# Editing a nanobody against an Aeromonas antibiotic biosynthesis monooxygenase

The starting design is a 125-residue nanobody that lies against a helical face of an antibiotic biosynthesis monooxygenase from Aeromonas, with its CDR3 reaching over to a neighbouring strand.

Target sequence: MSTVIVIARLVAQPGQGESLHRALQPLMEATRAEPGCLAYDLHQERDNPDAWMLFERWESDAALAAHNQAPHLAHFATTFGATLVERDVRYYHPLSR

Starting nanobody: DVQLVESGGGLVNPGGSLRLSCAASGRTSSRNAMGWFRQAPGKEREFVVAILWDGSTADAVSLEGRFTISRDNAKNTVYLQINSLRPEDTAVYYCASVIFEDVDSGGPFAYTHYWGQGTLVTVSS

Here is the predicted structure of the unmutated complex.
Amino acid sequence: MSTVIVIARLVAQPGQGESLHRALQPLMEATRAEPGCLAYDLHQERDNPDAWMLFERWESDAALAAHNQAPHLAHFATTFGATLVERDVRYYHPLSR
Amino acid sequence: DVQLVESGGGLVNPGGSLRLSCAASGRTSSRNAMGWFRQAPGKEREFVVAILWDGSTADAVSLEGRFTISRDNAKNTVYLQINSLRPEDTAVYYCASVIFEDVDSGGPFAYTHYWGQGTLVTVSS
């Protein structure tokens, strides 16, 4: 099995960064409990309080695929996620340590 | 493509009730969520209420349960029931559909939002 790194950049509407932070809490809690979730760490962009980044590490492609079908992810995408100004999700192979 | 047609907007008195409808047509998916958003003059578009394909619902906590969504799958239509209307509920109400792609295999989590043209609700002061 090969681990997968995901970096997701999420930008809220102007002034809605704290609201995005709050909306992400139940998503993060449910995601961290998923089989194969090795990391799910939230970061705020230093110079833009409305911009946030998730660093994710998944045990396998299968674990990530199950996550992509999870109800808590769909719930976020349907509610707060619908109002994001930017959503950029990229996938990486881990290389060196 | 998904086409969404809202209806039921109009002028109402404070304390009144209103029911909005949204008929969906076009592209279908087993993983389709529908919902309502609103935009008051000079404000950002905000989430109101949604229903997922499994029938579970979500609503904005700040709206104090005054907004209820229901779905008629036979008509491919969702409804927004608005109760105890207040002047601050004056807004253009948008129906939205979110289709989640059925393919999963470690690739990108993908979904598409579709929006209706909006229907104006005005609550007299």
């Amino acid at each position: 099995m090969s681990t997968v790194i995901v970096i997701a950049r999420l930008v809220a509407q102007p002034g809605q960064g704290e609201s995005l932070h709050r909306a992400l809490q139940p998503l993060m809690e449910a995601t961290r409990a998923e089989p194969g979730c090795l990391a799910y760490d939230l970061h705020q962009e230093r110079d833009n309080p409305d911009a946030w980044m998730l660093f994710e590490r998944w045990e396998s492609d299968a674990a990530l695929a199950a996550h992509n079908q999870a109800p808590h992810l769909a719930h976020f995408a349907t509610t707060f996620g619908a109002t994001l100004v930017e959503r950029d999700v990229r996938y990486y192979h881990p290389l060196s340590r | 493509d998904v086409q969404l047609v809202e209806s039921g907007g109009g002028l109402v008195n404070p304390g009144g009730s209103l029911r909005l409808s949204c008929a969906a047509s076009g592209r279908t998916s087993s993983r389709n969520a529908m919902g309502w958003f609103r935009q008051a003059p000079g404000k950002e578009r905000e989430f109101v209420v949604a229903i997922l394909w499994d029938g579970s619902t979500a609503d904005a906590v700040s709206l104090e349960g005054r907004f209820t969504i229901s779905r008629d799958n036979a008509k491919n239509t969702v409804y927004l029931q608005i109760n105890s209307l207040r002047p601050e509920d004056t807004a253009v109400y948008y129906c939205a559909s979110v289709i989640f792609e059925d393919v999963d295999s470690g690739g990108p989590f993908a979904y598409t939002h579709y929006w209706g043209q909006g229907t104006l609700v005005t609550v007299s002061s």

All structures and changes in binding described here come from computation, not from measurement. Residues are numbered sequentially along each chain, without an antibody numbering scheme.

The target's helical stretch from L73 to A82 runs through the middle of the site. The binder sets L52, W53 and F100 against target A74, A58 against target H75, A33 and V98 against target T78, and F47 against target T79. In CDR3, F109 and Y111 span the gap between target A77 and the strand residue R87. Framework residues E44 and R45 reach a target loop at Q13. Each variant is made from the best design so far, the incumbent, and compared with it.

1. V98I adds a carbon to a CDR3 valine that rests against target T78. When it comes to this edit, predicted binding gets better, and the variant becomes the incumbent. I98 still rests on T78, while binder Y111 gains a backbone hydrogen bond to target R87 and binder G107 loses one to target N68. The longer branched side chain probably fills the space beside the threonine more snugly.

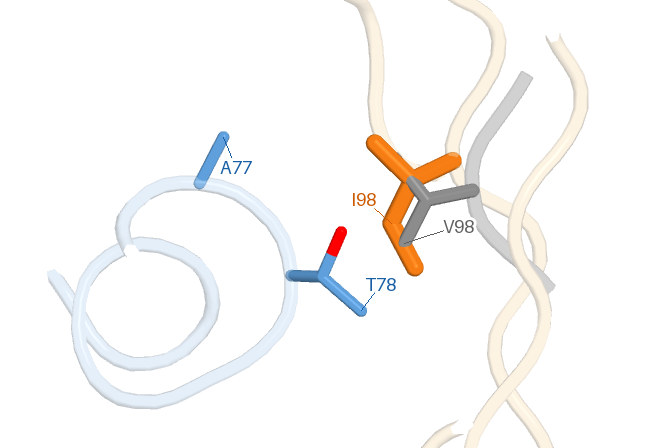
V98I beside target A77 and T78, with the old side chain in gray, the new one in orange and target residues in blue. Only one of the repeated predictions is pictured each time, with dashes for its possible hydrogen bonds; the text counts only contacts that most of the models share.

2. R31K in CDR1 is paired with L52T in CDR2. In the incumbent, R31 hydrogen-bonds to the backbone of target N68 and lies against target Q69, while L52 only grazes target A74 and T78. The sequence containing both edits is predicted to bind far more loosely and is set aside. K31 just brushes Q69, and T52 has no stable contact. Lysine keeps the charge but may lack the hydrogen-bonding geometry of arginine, although either edit could be responsible.

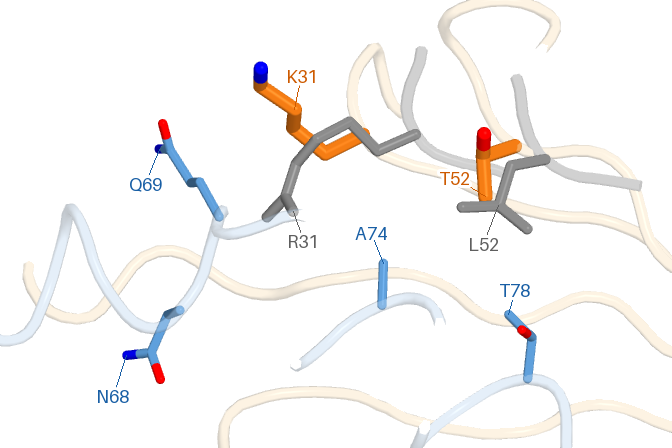
R31K and L52T with target N68, Q69, A74 and T78.

3. F100T and A110S both fall in CDR3, where F100 covers target A74 and A77 and A110 is in marginal contact with target N68. The model estimates that the pair greatly diminishes binding, so the incumbent stays. The variant cannot be placed reliably, which leaves no new contacts to read. Alanines on a helix offer a shallow nonpolar surface that suits a phenyl ring, so I suspect the loss of F100, but the edits are not separated.

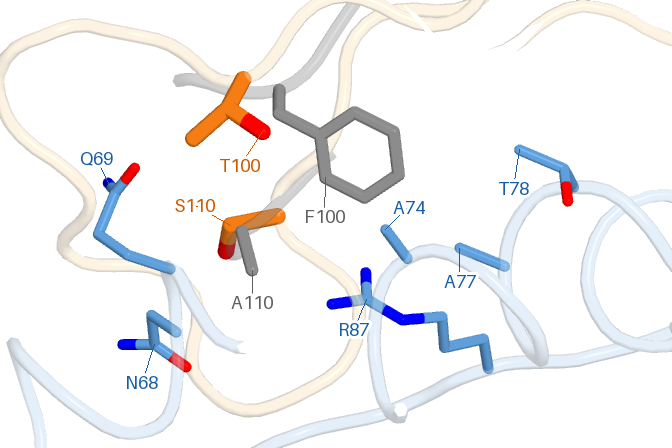
F100T and A110S with target N68, Q69, A74, A77, T78 and R87.

4. Y111F removes the hydroxyl from a CDR3 tyrosine that sits against target A77 and R87 and makes a backbone hydrogen bond to R87. If you make this edit, predicted binding goes down, and the variant is dropped. F111 keeps those same contacts, and binder F109 even picks up target V89. The contacts do not explain the loss.

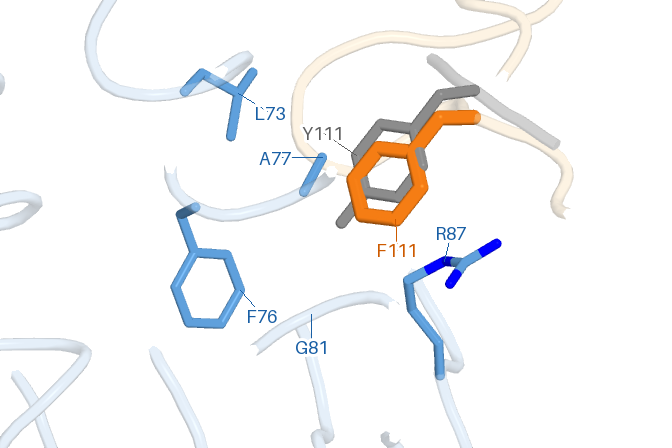
Y111F with target L73, F76, A77, G81 and R87.

5. I98L and F100P alter the CDR3 residues that cover target T78 and target A74 and A77, respectively. The binder bearing them is expected to engage the target far less tightly than the incumbent does, and neither edit is kept. No trustworthy bound arrangement emerges. Proline removes the aromatic ring and restricts the backbone, which could distort the loop, though the altered branching at 98 may also contribute.

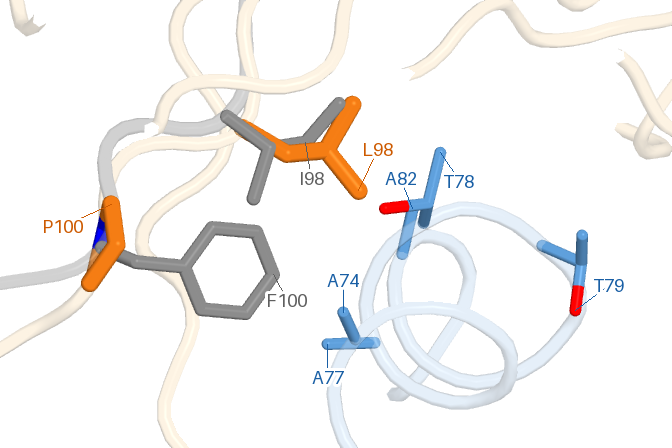
I98L and F100P, with the variant laid onto the earlier design's pose, beside target A74, A77, T78, T79 and A82.

6. R31Y replaces the arginine that reaches target N68 and Q69, and A110H enlarges the alanine that skims target N68. As I read the prediction, this is a large loss for binding, and the incumbent stands. Y31 finds no lasting partner, and H110 only brushes target R87. The arginine's hydrogen bond is gone with little in its place, a plausible cause that cannot be separated here from the added bulk at 110.

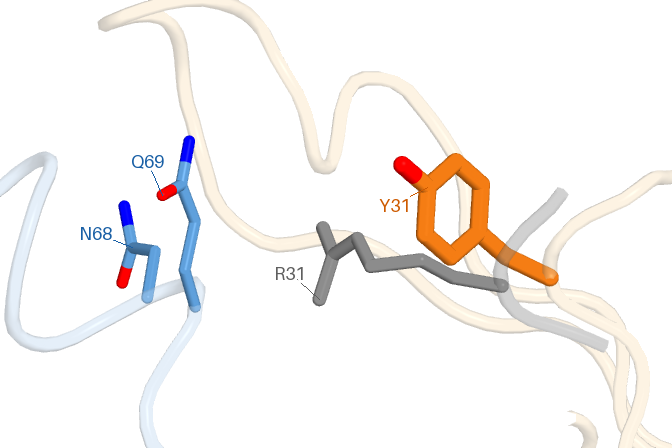
R31Y with target N68 and Q69.

7. F100H and Y111D put polar side chains in place of the CDR3 rings that share target A77 and extend to target A74 and R87, respectively. With these edits, computed binding gets much worse, and both are discarded. The pose is too uncertain to show whether the aspartate finds R87. Stripping nonpolar cover from around A77 is a likely cost.

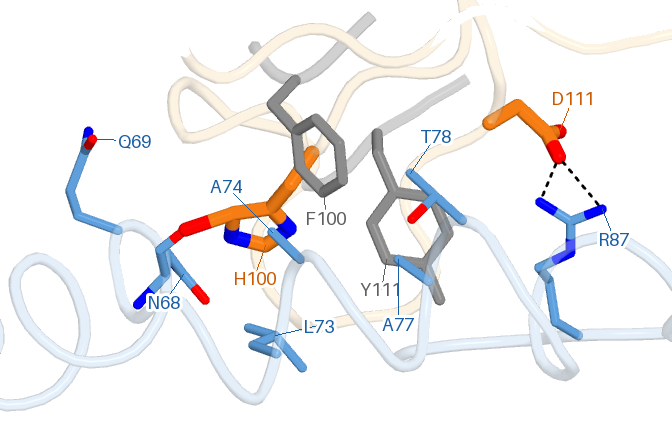
F100H and Y111D with target N68, Q69, L73, A74, A77, T78 and R87.

8. Y111E places an acid where the tyrosine lies against target A77 and R87. The sequence containing it is predicted to bind more loosely, so the tyrosine stays. E111 does form a salt bridge with R87, but the ring's packing and the backbone hydrogen bond disappear. Binder F109 gains contact with R87, while binder H113 loses its hydrogen bond to A77 and binder W115 leaves target A82. The charge pair apparently does not repay what is lost.

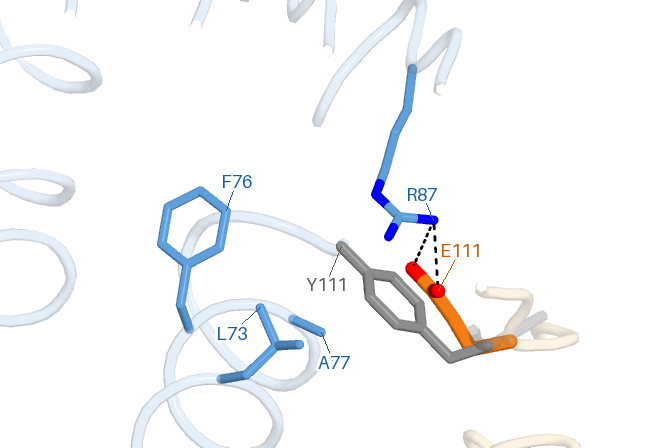
Y111E with target L73, F76, A77 and R87.

9. R31F changes only the CDR1 arginine that bonds to the backbone of target N68 and leans on target Q69. The model estimates that it sharply diminishes binding, and it is not carried forward. F31 still lies against Q69, but its side chain cannot donate a hydrogen bond. This suggests that packing alone is not enough here, and that the arginine's polar tip or charge matters.

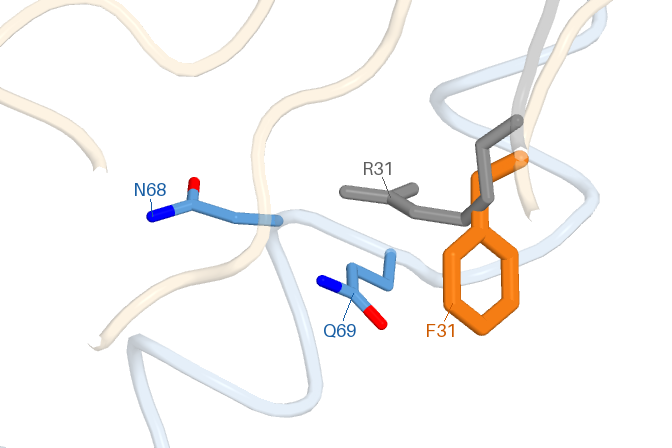
R31F with target N68 and Q69.

10. P108T replaces a CDR3 proline that, in the incumbent, lightly touches target V89 and Y91. Make this edit and modelled binding goes down, so the proline is retained. T108 has only glancing contacts with target N68 and Y91. With so little direct contact either way, my guess is that proline helps by holding the loop in shape.

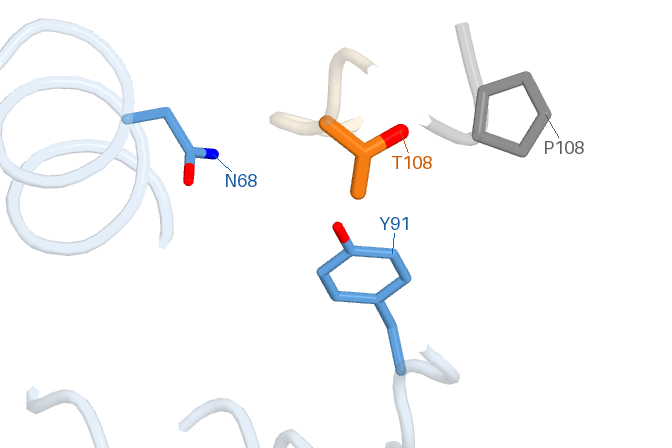
P108T, with the old binder laid onto the new pose, beside target N68 and Y91.

11. H113F changes a histidine near the end of CDR3 that hydrogen-bonds to the backbone of target A77 and rests on target A82. The binder bearing it is predicted to engage the target more tightly than the incumbent does, and takes its place. F113 gives up the hydrogen bond and spreads over target T78, G81 and A82. Glycine leaves the helix surface open, which probably lets a nonpolar ring lie close. Elsewhere, binder L52, P108 and F109 settle against target A74, V89 and L10, respectively, while framework F37 and E44 lose packing contacts.

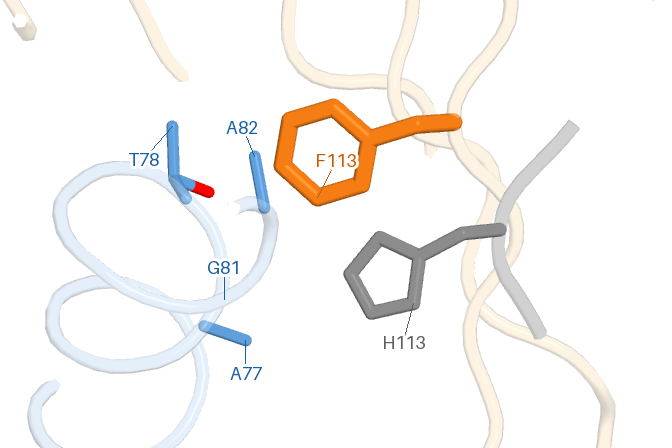
H113F with target A77, T78, G81 and A82.

12. L52F is combined with Y111F. At this point L52 sits on target A74, while Y111 contacts target A77, G81 and R87 and hydrogen-bonds to the G81 backbone. The way I see it, the pair is a predicted gain for binding, and both edits enter the incumbent. F52 spans target A74, H75 and T78, and binder R31 gains packing against target Q69. F111 loses the bond to G81 but keeps its packing and its backbone bond to R87. The wider reach of F52 is the tempting explanation, since Y111F alone was unfavorable, but that test preceded H113F and does not settle the credit.

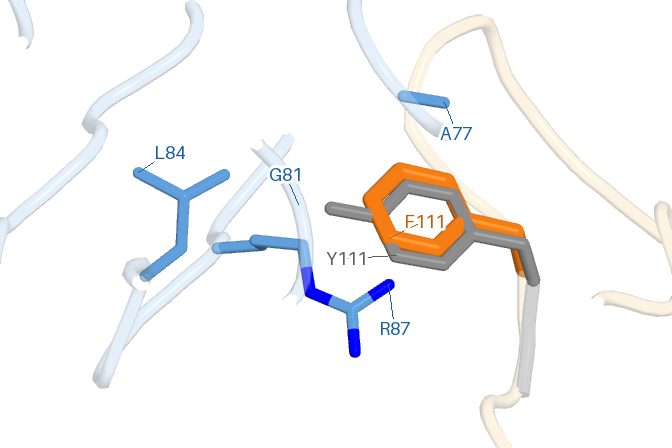
Y111F with target A77, G81, L84 and R87.

13. A58I in CDR2 and G107F in CDR3 enlarge small residues: A58 scarcely reaches target H75, and G107 skims target N68 and Y91. When it comes to this pair, predicted binding gets better, and both are carried forward. I58 now presses on H75, and F107 lies across target D61, L64 and Y91. Target N68 gains a backbone hydrogen bond with binder G106 and packing from binder F109, and binder P108 settles on Y91. In exchange, binder R31 loses its N68 bond and its packing on target Q69, and binder E44 loses a bond to target Q16. Both edits seem to fill unused space, and their shares are unknown.

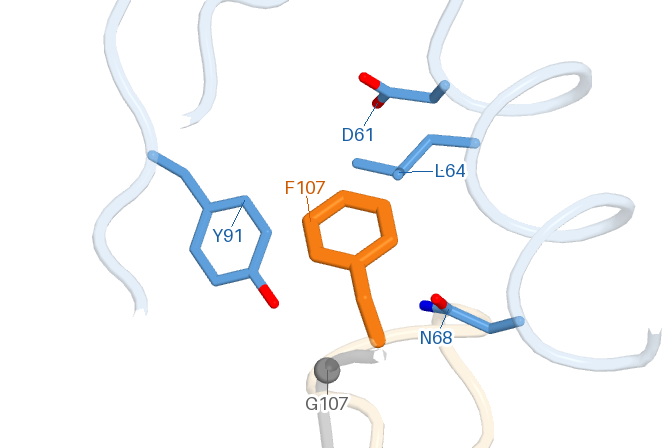
G107F with target D61, L64, N68 and Y91.

14. F109L shrinks a CDR3 residue that nestles among target N68, L73 and A77 and makes a backbone hydrogen bond to target R87. The sequence containing it is computed to bind more loosely and is dropped. L109 keeps L73 and the backbone bond but no longer covers N68 or A77. Binder G106 also loses its bond to N68, and binder F107 comes away from target D61. Leucine is hydrophobic but probably too small to span this site.

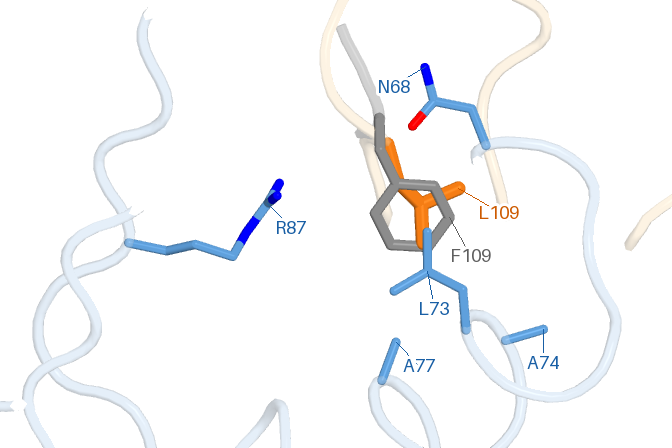
F109L with target N68, L73, A74, A77 and R87.

15. R31N shortens the CDR1 arginine, whose contact is now a hydrogen bond to target Q69. The model estimates that this diminishes binding, so arginine stays. N31 makes no consistent contact, and binder F107 and P108 lose their packing on target D61 and Y91, respectively. Asparagine can donate hydrogen bonds, so the position seems to need reach, and perhaps charge, as well as polarity.

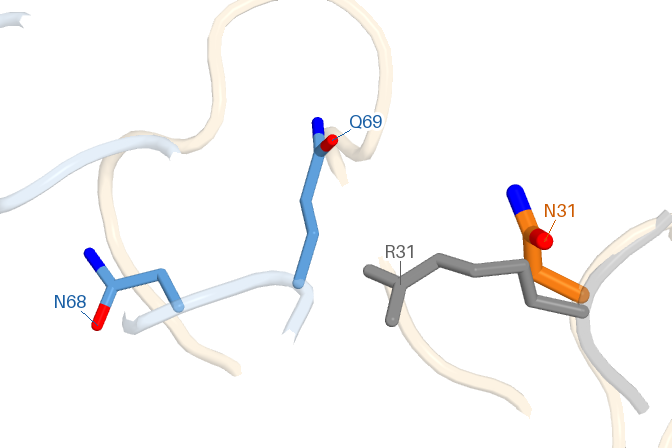
R31N with target N68 and Q69.

16. F109L comes together with A110D, changing the ring that contacts target N68, L73 and A77 and the alanine that now grazes target R87. If you make both edits, expected binding goes down, and the incumbent is unchanged. L109 again holds only L73 and the backbone bond to R87. D110 hardly meets that arginine and forms no salt bridge, so the acid appears unable to make up for the missing ring.

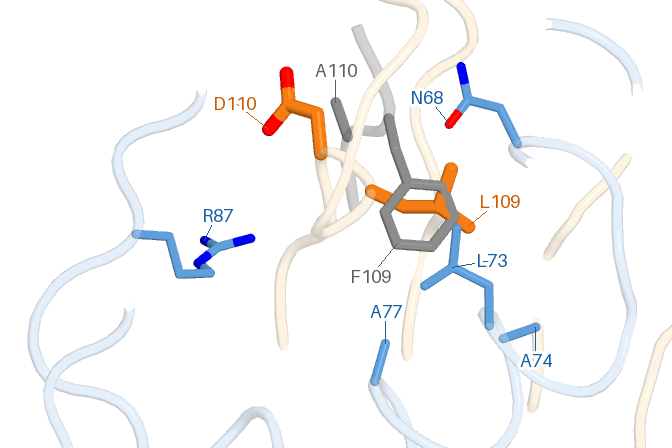
F109L and A110D with target N68, L73, A74, A77 and R87.

17. D102L puts a hydrophobic side chain in place of a CDR3 aspartate that just brushes target Q69. The binder bearing it is predicted to engage the target about as tightly as the incumbent does, and the edit is not adopted. L102 has no stable target contact, although binder R31 regains packing on Q69. The position probably lies too far toward the rim for this swap to matter.

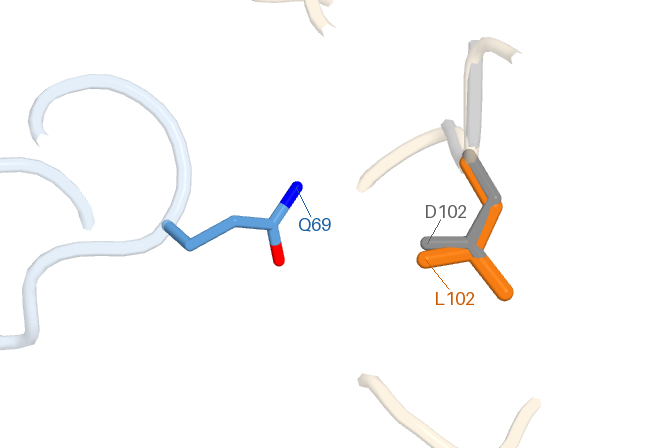
D102L with target Q69.

18. F52H changes the CDR2 ring covering target A74, H75 and T78, and G106W adds bulk to the CDR3 glycine whose backbone bonds to target N68. To my eye, the prediction is a loss for binding, and neither edit is kept. H52 holds A74 and T78 and hydrogen-bonds to T78, but lets go of H75. W106 makes backbone hydrogen bonds to target N68 and Y91. Binder I58 gains target T78, binder F109 trades N68 for target L10 and F76, and binder F107 leaves target D61 and L64. The new hydrogen bonds may not compensate for the disturbed packing, though neither edit is tested alone.

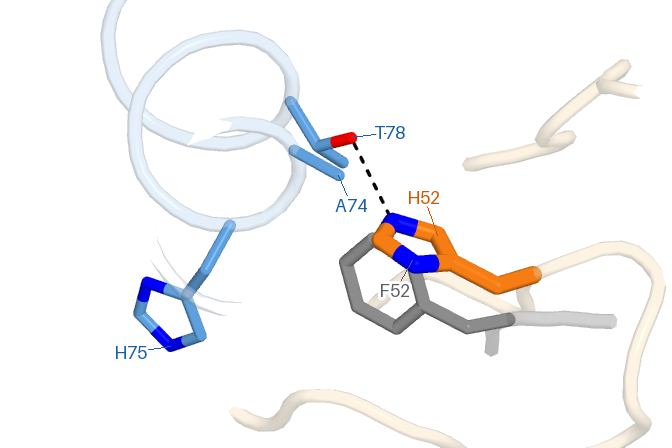
F52H with target A74, H75 and T78.

The best design overall is variant 13, which carries L52F, A58I, V98I, G107F, Y111F and H113F. It is predicted to bind far better than the starting nanobody, and its interface is modelled with confidence.

Final nanobody: DVQLVESGGGLVNPGGSLRLSCAASGRTSSRNAMGWFRQAPGKEREFVVAIFWDGSTIDAVSLEGRFTISRDNAKNTVYLQINSLRPEDTAVYYCASIIFEDVDSGFPFAFTFYWGQGTLVTVSS

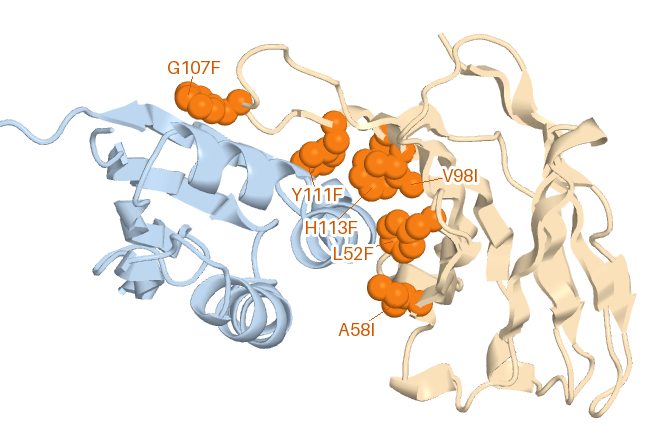
The whole final complex, with the target in pale blue, the binder in pale orange and the side chains that differ from the start as orange spheres.

For this target, the predictions favor broad nonpolar side chains laid over the small residues of its helical face. On the binder, that means isoleucine at 98 against target T78, phenylalanine at 113 over target T78, G81 and A82, and phenylalanine at 109 among target N68, L73 and A77, each supported by a single edit. Paired edits also support binder F52 and I58 around target H75, binder F100 over target A74 and A77, and binder F107 against target D61, L64 and Y91. The binder does best with an aromatic ring at 111 beside target R87, proline at 108, and the long, polar arginine at 31 near target Q69. Its best design also has backbone hydrogen bonds from CDR3 to target N68 and R87.

The predictions disfavor shrinking the interface rings, replacing binder R31 with an aromatic or shorter side chain, and trading packing for a polar contact. Even a salt bridge to target R87 is not predicted to make up for the ring it replaces.